User: How can a binder cover a patch where greasy methionine, valine and phenylalanine side chains lie among charged acids and arginines? That is the problem at this site on a rhodanese-related sulfurtransferase from Flavobacteriales.

The target sequence is: MKSLSELINDPATHLIDVREPYEVDEVSVDGAENIPMGDVADELEKFKSMEGNIVVFCRSGGRSASVMQFLQQNGVENVTNGGGYADVQAHQK

The starting minibinder, 85 residues long, is: MREKVKKLLREIFELAFGGSDEKSYQQIFEDAGLFELASKYDPVDERFKRSLANSFMLFHQSMKSEQDMQNAIEDLADIILHYMQ

Folding the sequences together gives this model.
Amino acid sequence: MKSLSELINDPATHLIDVREPYEVDEVSVDGAENIPMGDVADELEKFKSMEGNIVVFCRSGGRSASVMQFLQQNGVENVTNGGGYADVQAHQK
Amino acid sequence: MREKVKKLLREIFELAFGGSDEKSYQQIFEDAGLFELASKYDPVDERFKRSLANSFMLFHQSMKSEQDMQNAIEDLADIILHYMQ
């Protein structure tokens, strides 16, 4: 099992920022794609098409925990909650 | 304004826990007047309504405690109030 740090630094991992665009405009995380929480249900096929591990994160981990649960319940099981964007950044090399 | 938004969000969560599944989350928001309140400051388009309803749905489906509800209310209020600027 890869640690969160190993997941975040693996170039094959899909880093997904589920914050609102205005939040990402203030502080962005290198290498992350922004898919706001409110769009996740409509983007389910996109998530299903992602090969490899997925790390979802937000400001503090709450939104991303809900996103992770939703994705897992809908057949996207390779999802890890990365917590807050600052936690993700702290892991990045 | 923030306290009004948080009170309304709590009422919506409590209605959703009341067990009626006949209305969509978007319709619940409409009936509670949330979109009308938000539109006072900026036009509310259908994309924002759908995004907000979807976010509420994800919080509601994952919620396990009162603390989860409070955290969800704070997150949603931040988003709504930003849009209302």
């Amino acid at each position: 099992m890869k640690s969160l740090s190993e997941l975040i630094n693996d170039p094959a991992t899909h880093l997904i920022d589920v914050r609102e665009p205005y939040e990402v405009d203030e502080v962005s995380v290198d290498g992350a794609e922004n898919i706001p929480m409110g769009d996740v249900a409509d983007e389910l096929e996109k998530f299903k098409s992602m090969e490899g591990n997925i790390v979802v994160f937000c400001r503090s981990g709450g939104r991303s925990a809900s996103v992770m649960q939703f994705l897992q319940q809908n057949g996207v099981e390779n999802v890890t909650n990365g917590g807050g964007y600052a936690d993700v950044q702290a892991h990045q090399k | 304004m923030r306290e009004k938004v948080k009170k309304l969000l709590r009422e919506i969560f409590e209605l959703a826990f009341g067990g009626s599944d006949e209305k969509s989350y978007q319709q619940i928001f409409e009936d509670a007047g949330l979109f009308e309140l938000a539109s006072k400051y900026d036009p509310v388009d259908e994309r924002f309504k759908r995004s907000l309803a979807n976010s509420f749905m994800l919080f509601h489906q994952s919620m396990k405690s009162e603390q989860d509800m409070q955290n969800a209310i704070e997150d949603l209020a931040d988003i709504i109030l930003h849009y209302m600027q």

Advisor: It has to bury the nonpolar surface while leaving the charges with partners or water. From binder helix 4, L58 and F59 lie against target M37, N54 and S55 hydrogen-bond to the backbone of target G38, and R50 pairs with target D42. Helix 5 reaches target E20 and Y22. All structures and binding effects here are predictions, not measurements, and may be mistaken.

User: What does E11K do in the binder?

Advisor: Predicted affinity is about the same. Position 11 is in helix 1, where neither glutamate nor lysine keeps contact with the target, so the reversed charge has no obvious partner. The start remains the running best.

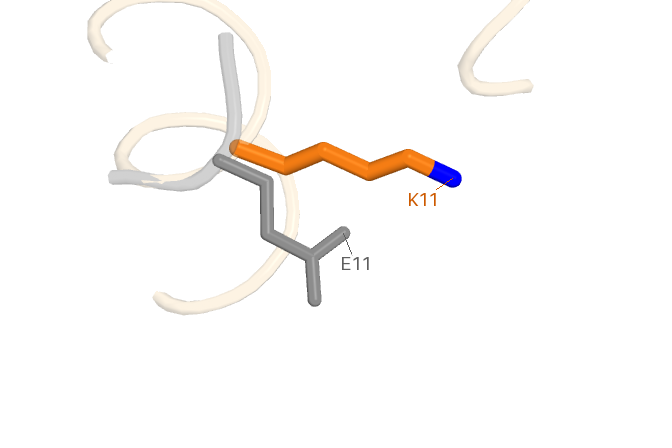
Binder mutation E11K is shown with the old side chain gray and the new one orange; target residues, blue in the close-ups, are too distant to appear here. Here and below, any dashes link polar atoms that lie close in one sampled model; a bond that most other predictions lack is treated as absent in the text.

User: What about its neighbor, with I12A?

Advisor: I12A is computed to be favorable, and this mutant becomes the running best. Neither isoleucine nor the smaller alanine engages the target from helix 1, so the contacts do not explain the gain. Removing bulk might change how the binder's helices settle together.

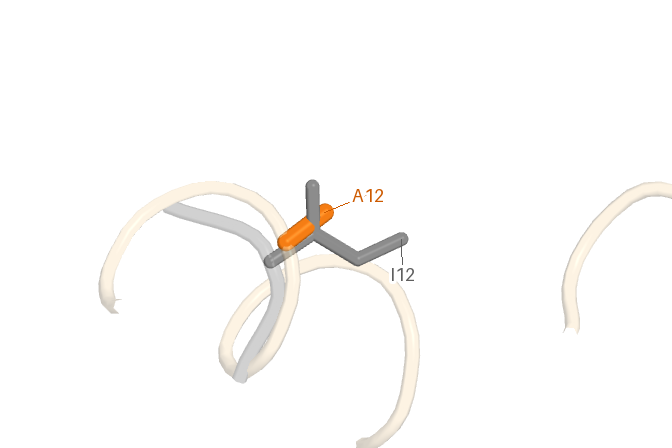
Binder mutation I12A is shown, with no target residue near enough to draw.

User: Does E11K behave differently with A12 in place?

Advisor: It is again computed to be neutral. Both side chains still lack a lasting target contact, and E11 stays.

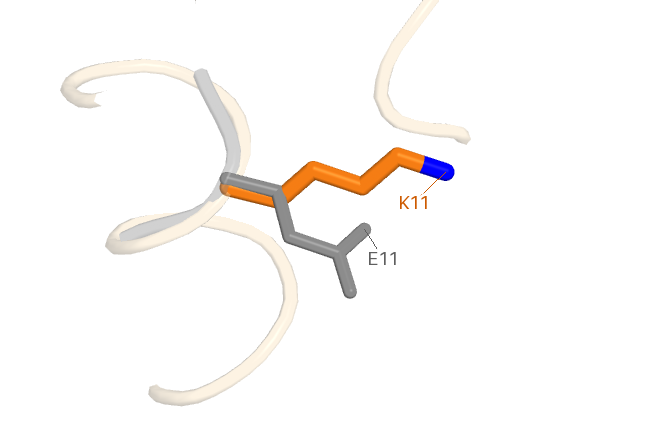
The close-up of binder mutation E11K has no target residues within range.

User: What happens with D75N in helix 5?

Advisor: Predicted affinity hardly changes, so D75 is kept. The aspartate only grazes target R63, whereas asparagine rests against it and forms a hydrogen bond. The closer contact may be offset by giving up a negative charge near an arginine.

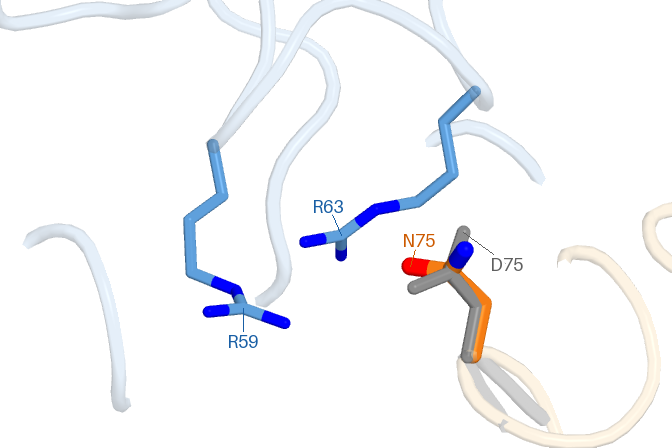
Binder mutation D75N is shown with target R59 and R63.

User: And H82L, farther along that helix?

Advisor: Predicted affinity is lower, and the running best keeps H82. Histidine and leucine both lie against target Y22, so the contact alone does not explain the drop. A flat imidazole may fit the tyrosine ring better than a branched aliphatic group does.

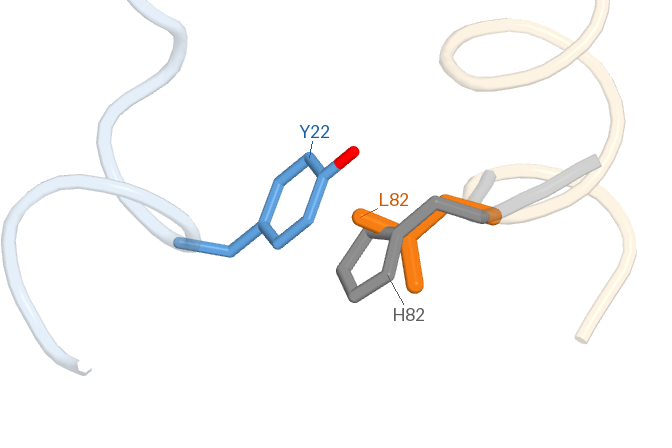
Binder mutation H82L appears beside target Y22.

User: How does R50K fare in helix 4?

Advisor: This mutation is computed to be neutral and is not carried forward. Lysine preserves arginine's salt bridge with target D42. Binder N54 loses its hydrogen bond to that same aspartate, apparently at little cost.

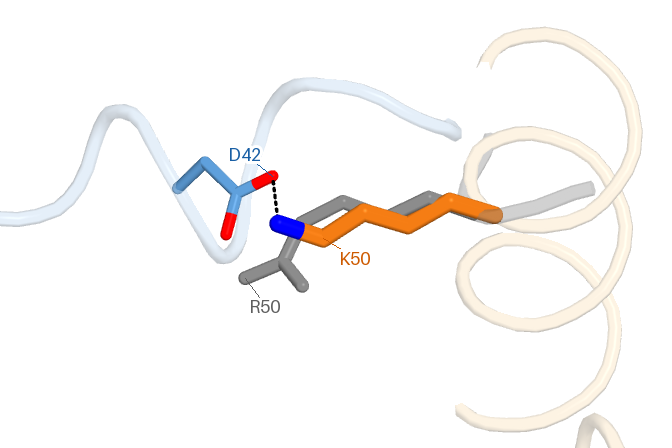
Binder mutation R50K is drawn with target D42.

User: What about S51V next door?

Advisor: S51V is computed to be unfavorable, so serine stays. Serine only brushes target G38 and D39, while valine presses against G38. Binder R47 gains a salt bridge with target D39 and binder Y83 meets target Y22, but binder N54 loses its hydrogen bond to target D42. R50K loses that bond without a predicted penalty, so the cause may instead be valine's branched, nonpolar bulk near the target backbone.

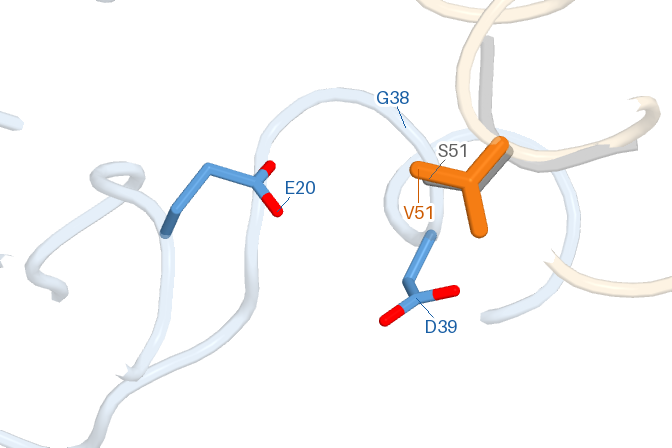
Binder mutation S51V is shown with target E20, G38 and D39.

User: What does L58G do?

Advisor: The mutant has lower predicted affinity and is set aside. Leucine reaches from helix 4 into the hydrophobic cluster of target M37, V67 and F70. Glycine makes only glancing contact with target M37 and S66, and the bond from binder N54 to target D42 also disappears. Lost nonpolar burial is the likely cause, and glycine's flexibility may also weaken the helix.

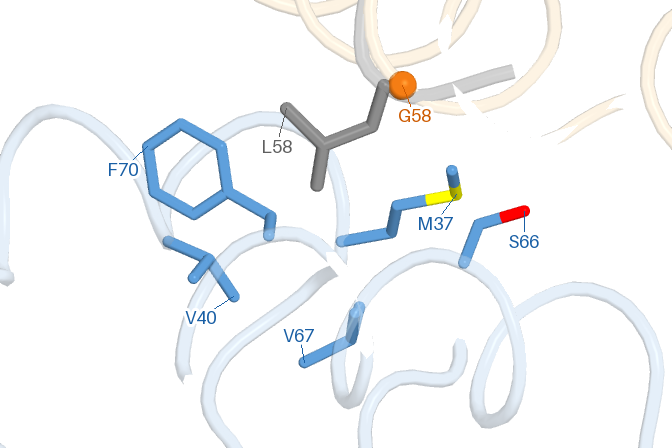
Binder mutation L58G appears among target M37, V40, S66, V67 and F70.

User: How about F29L in helix 2?

Advisor: Predicted affinity is higher, and F29L joins I12A in the running best. Neither phenylalanine nor leucine holds a contact with the target, although binder D75 now settles against target R63. A smaller hydrophobic side chain might adjust the fold and so shift helix 5, but that link is an inference.

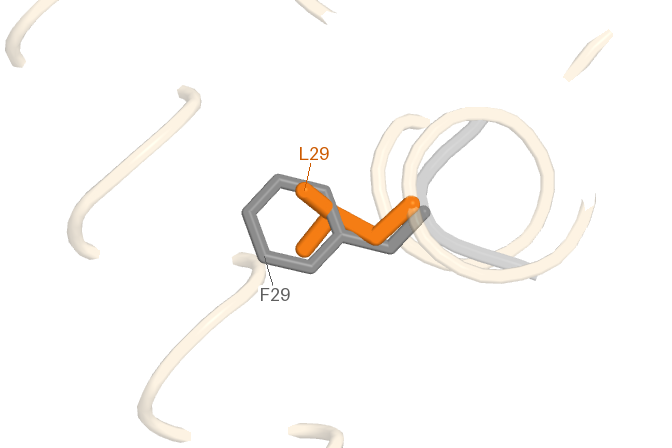
Binder mutation F29L is shown, with the target too far away to draw.

User: And E11K on this new background?

Advisor: Once more, predicted affinity is essentially unchanged. Position 11 finds no regular target partner with either charge, and the running best retains glutamate.

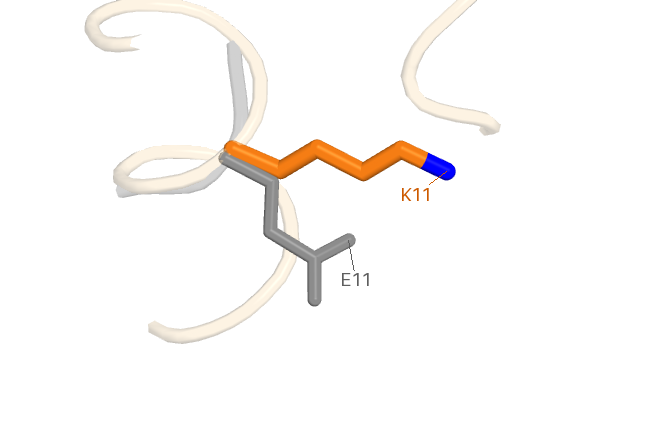
Binder mutation E11K appears without any nearby target residue.

User: Does D68Q make a difference?

Advisor: It is computed to be neutral, so D68 remains. The mutation removes a charge and lengthens a side chain in helix 5, but neither residue has a persistent interaction with the target.

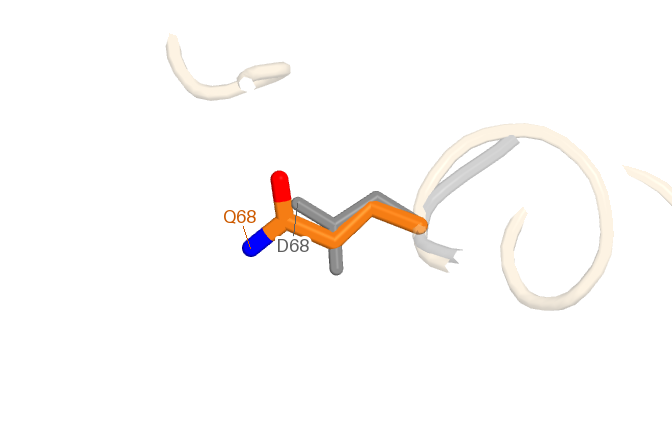
The view of binder mutation D68Q contains no target residue, as none is close enough.

User: Back at position 82, what does H82M do?

Advisor: Predicted affinity is level with the running best, which keeps histidine. Methionine maintains the contact with target Y22, so an aromatic ring does not seem essential here. Its flexible, unbranched chain may adapt to the tyrosine more readily than leucine, though the leucine mutant also lacks F29L.

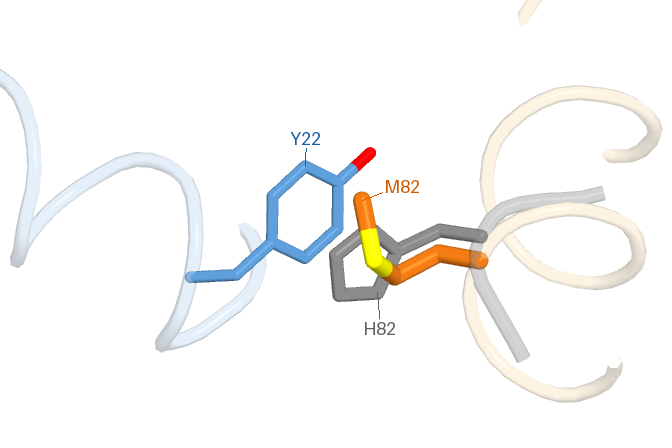
Binder mutation H82M is drawn beside target Y22.

User: What about D78F in the same helix?

Advisor: D78F is computed to be neutral and is not adopted. In the running best, D78 forms a salt bridge with target R59. Phenylalanine gives that up and lies against target Y22 and E23, plausibly trading a charge pair for surface burial of similar value.

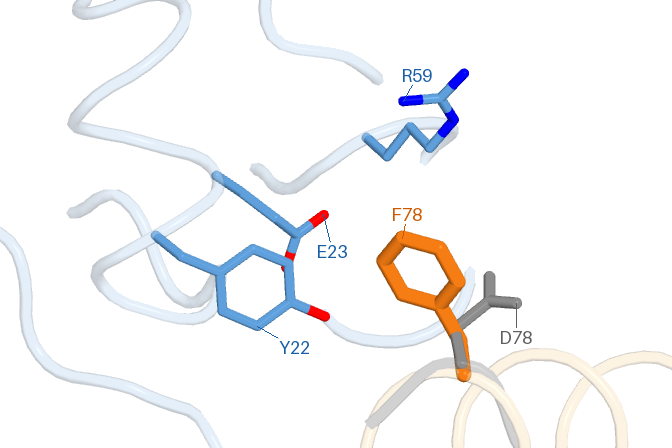
Binder mutation D78F is shown with target Y22, E23 and R59.

User: How does R50Y compare?

Advisor: There is little change in predicted affinity, and R50 stays. Tyrosine replaces the salt bridge to target D42 with a hydrogen bond and close packing, while binder N54 loses its own bond to that residue. Together with R50K, this suggests that a hydrogen-bond donor with enough reach can serve here, charged or not.

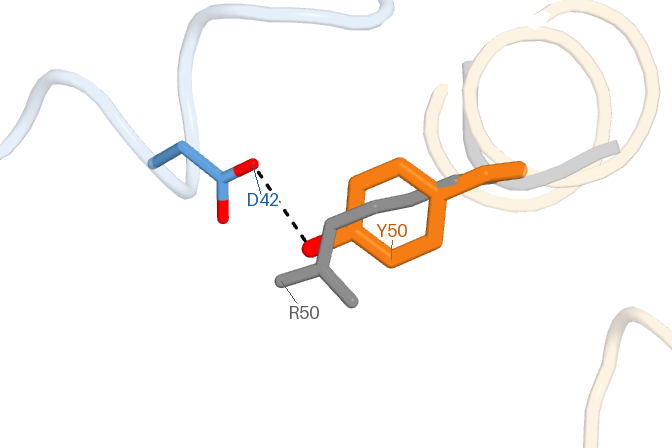
Binder mutation R50Y appears next to target D42.

User: What happens with D78H?

Advisor: The mutant's predicted affinity is about the same, so aspartate is retained. Histidine loses the salt bridge with target R59 and only skims target Y22. Since so little replaces the bridge, it probably contributes little overall, and the phenylalanine in D78F may have little to make up for. Exposed charge pairs often gain little because water competes for both partners.

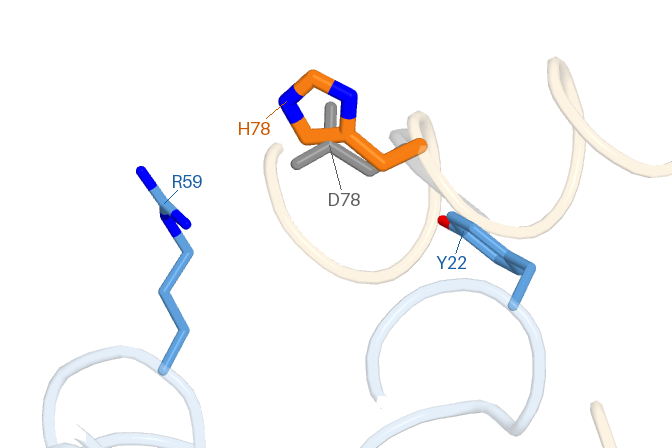
Binder mutation D78H is drawn with target Y22 and R59.

User: What about D42M, at the binder's own D42?

Advisor: This mutation is computed to be favorable and enters the running best. The position lies in a loop, with no sustained target contact before or after. Elsewhere, binder Y83 gains a hydrogen bond to target E20 and nestles against E20 and Y22, while binder D75 stops packing against target R63. The new Y83 contacts may account for the gain, but how the loop brings them about is unclear.

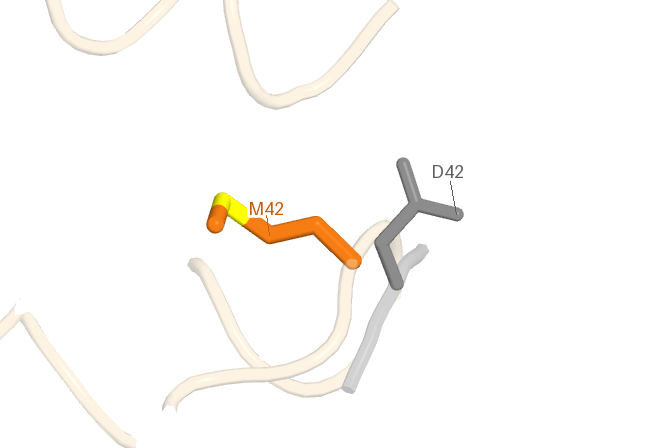
Binder mutation D42M is shown, with no target residue in drawing range.

User: What does F59L do in helix 4?

Advisor: Predicted affinity holds steady, and F59 is kept. Phenylalanine spans target M37, R63 and S66, whereas leucine reaches only M37. Binder L58 also loses contact with target M37, and binder S62 with target Q69. A smaller hydrophobic group covering the methionine may therefore be enough.

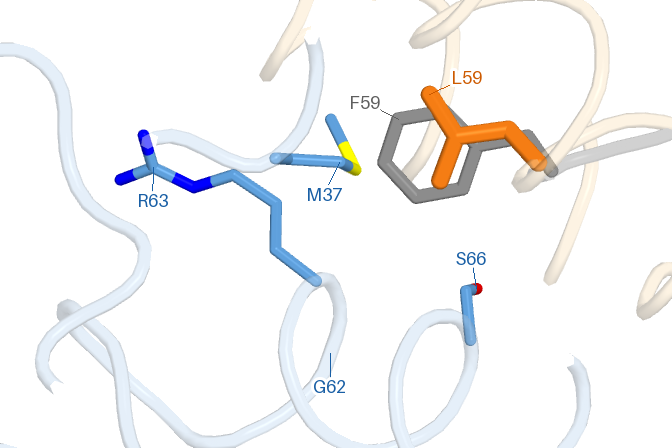
Binder mutation F59L appears with target M37, G62, R63 and S66.

User: Which design is best overall?

Advisor: The mutant combining I12A, F29L and D42M, whose predicted affinity is far higher than the start's and whose interface is modelled with confidence. None of these residues makes steady contact with the target, so their effects are presumably indirect.

Its sequence is: MREKVKKLLREAFELAFGGSDEKSYQQILEDAGLFELASKYMPVDERFKRSLANSFMLFHQSMKSEQDMQNAIEDLADIILHYMQ

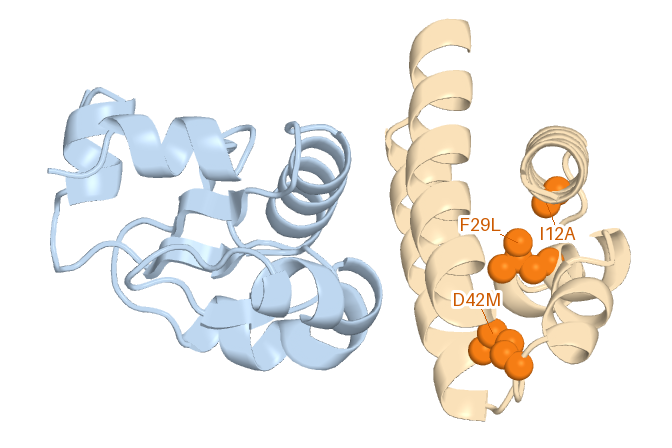
The whole complex shows the target in pale blue and the binder in pale orange, with the side chains from I12A, F29L and D42M as orange spheres.

User: So what does this target want from a binder?

Advisor: The predictions favor a helix with a hydrophobic center and polar flanks. Binder L58 covers target M37, V67 and F70, supported by phenylalanine or leucine at binder position 59. Binder N54 and S55 hydrogen-bond to the backbone of target G38, and binder S62 to target S66, though no mutant tests these positions directly. Arginine, lysine or tyrosine at binder position 50 can meet target D42.

On helix 5, the predictions favor histidine or methionine at position 82 against target Y22, and the best design brings binder I79 and Y83 onto target E20. Binder positions 75 and 78 tolerate the replacements tried. Away from the interface, the favored binder residues are A12, L29 and M42. The choices to avoid are glycine at 58, valine at 51 and leucine at 82, and an added contact alone does not guarantee higher predicted affinity.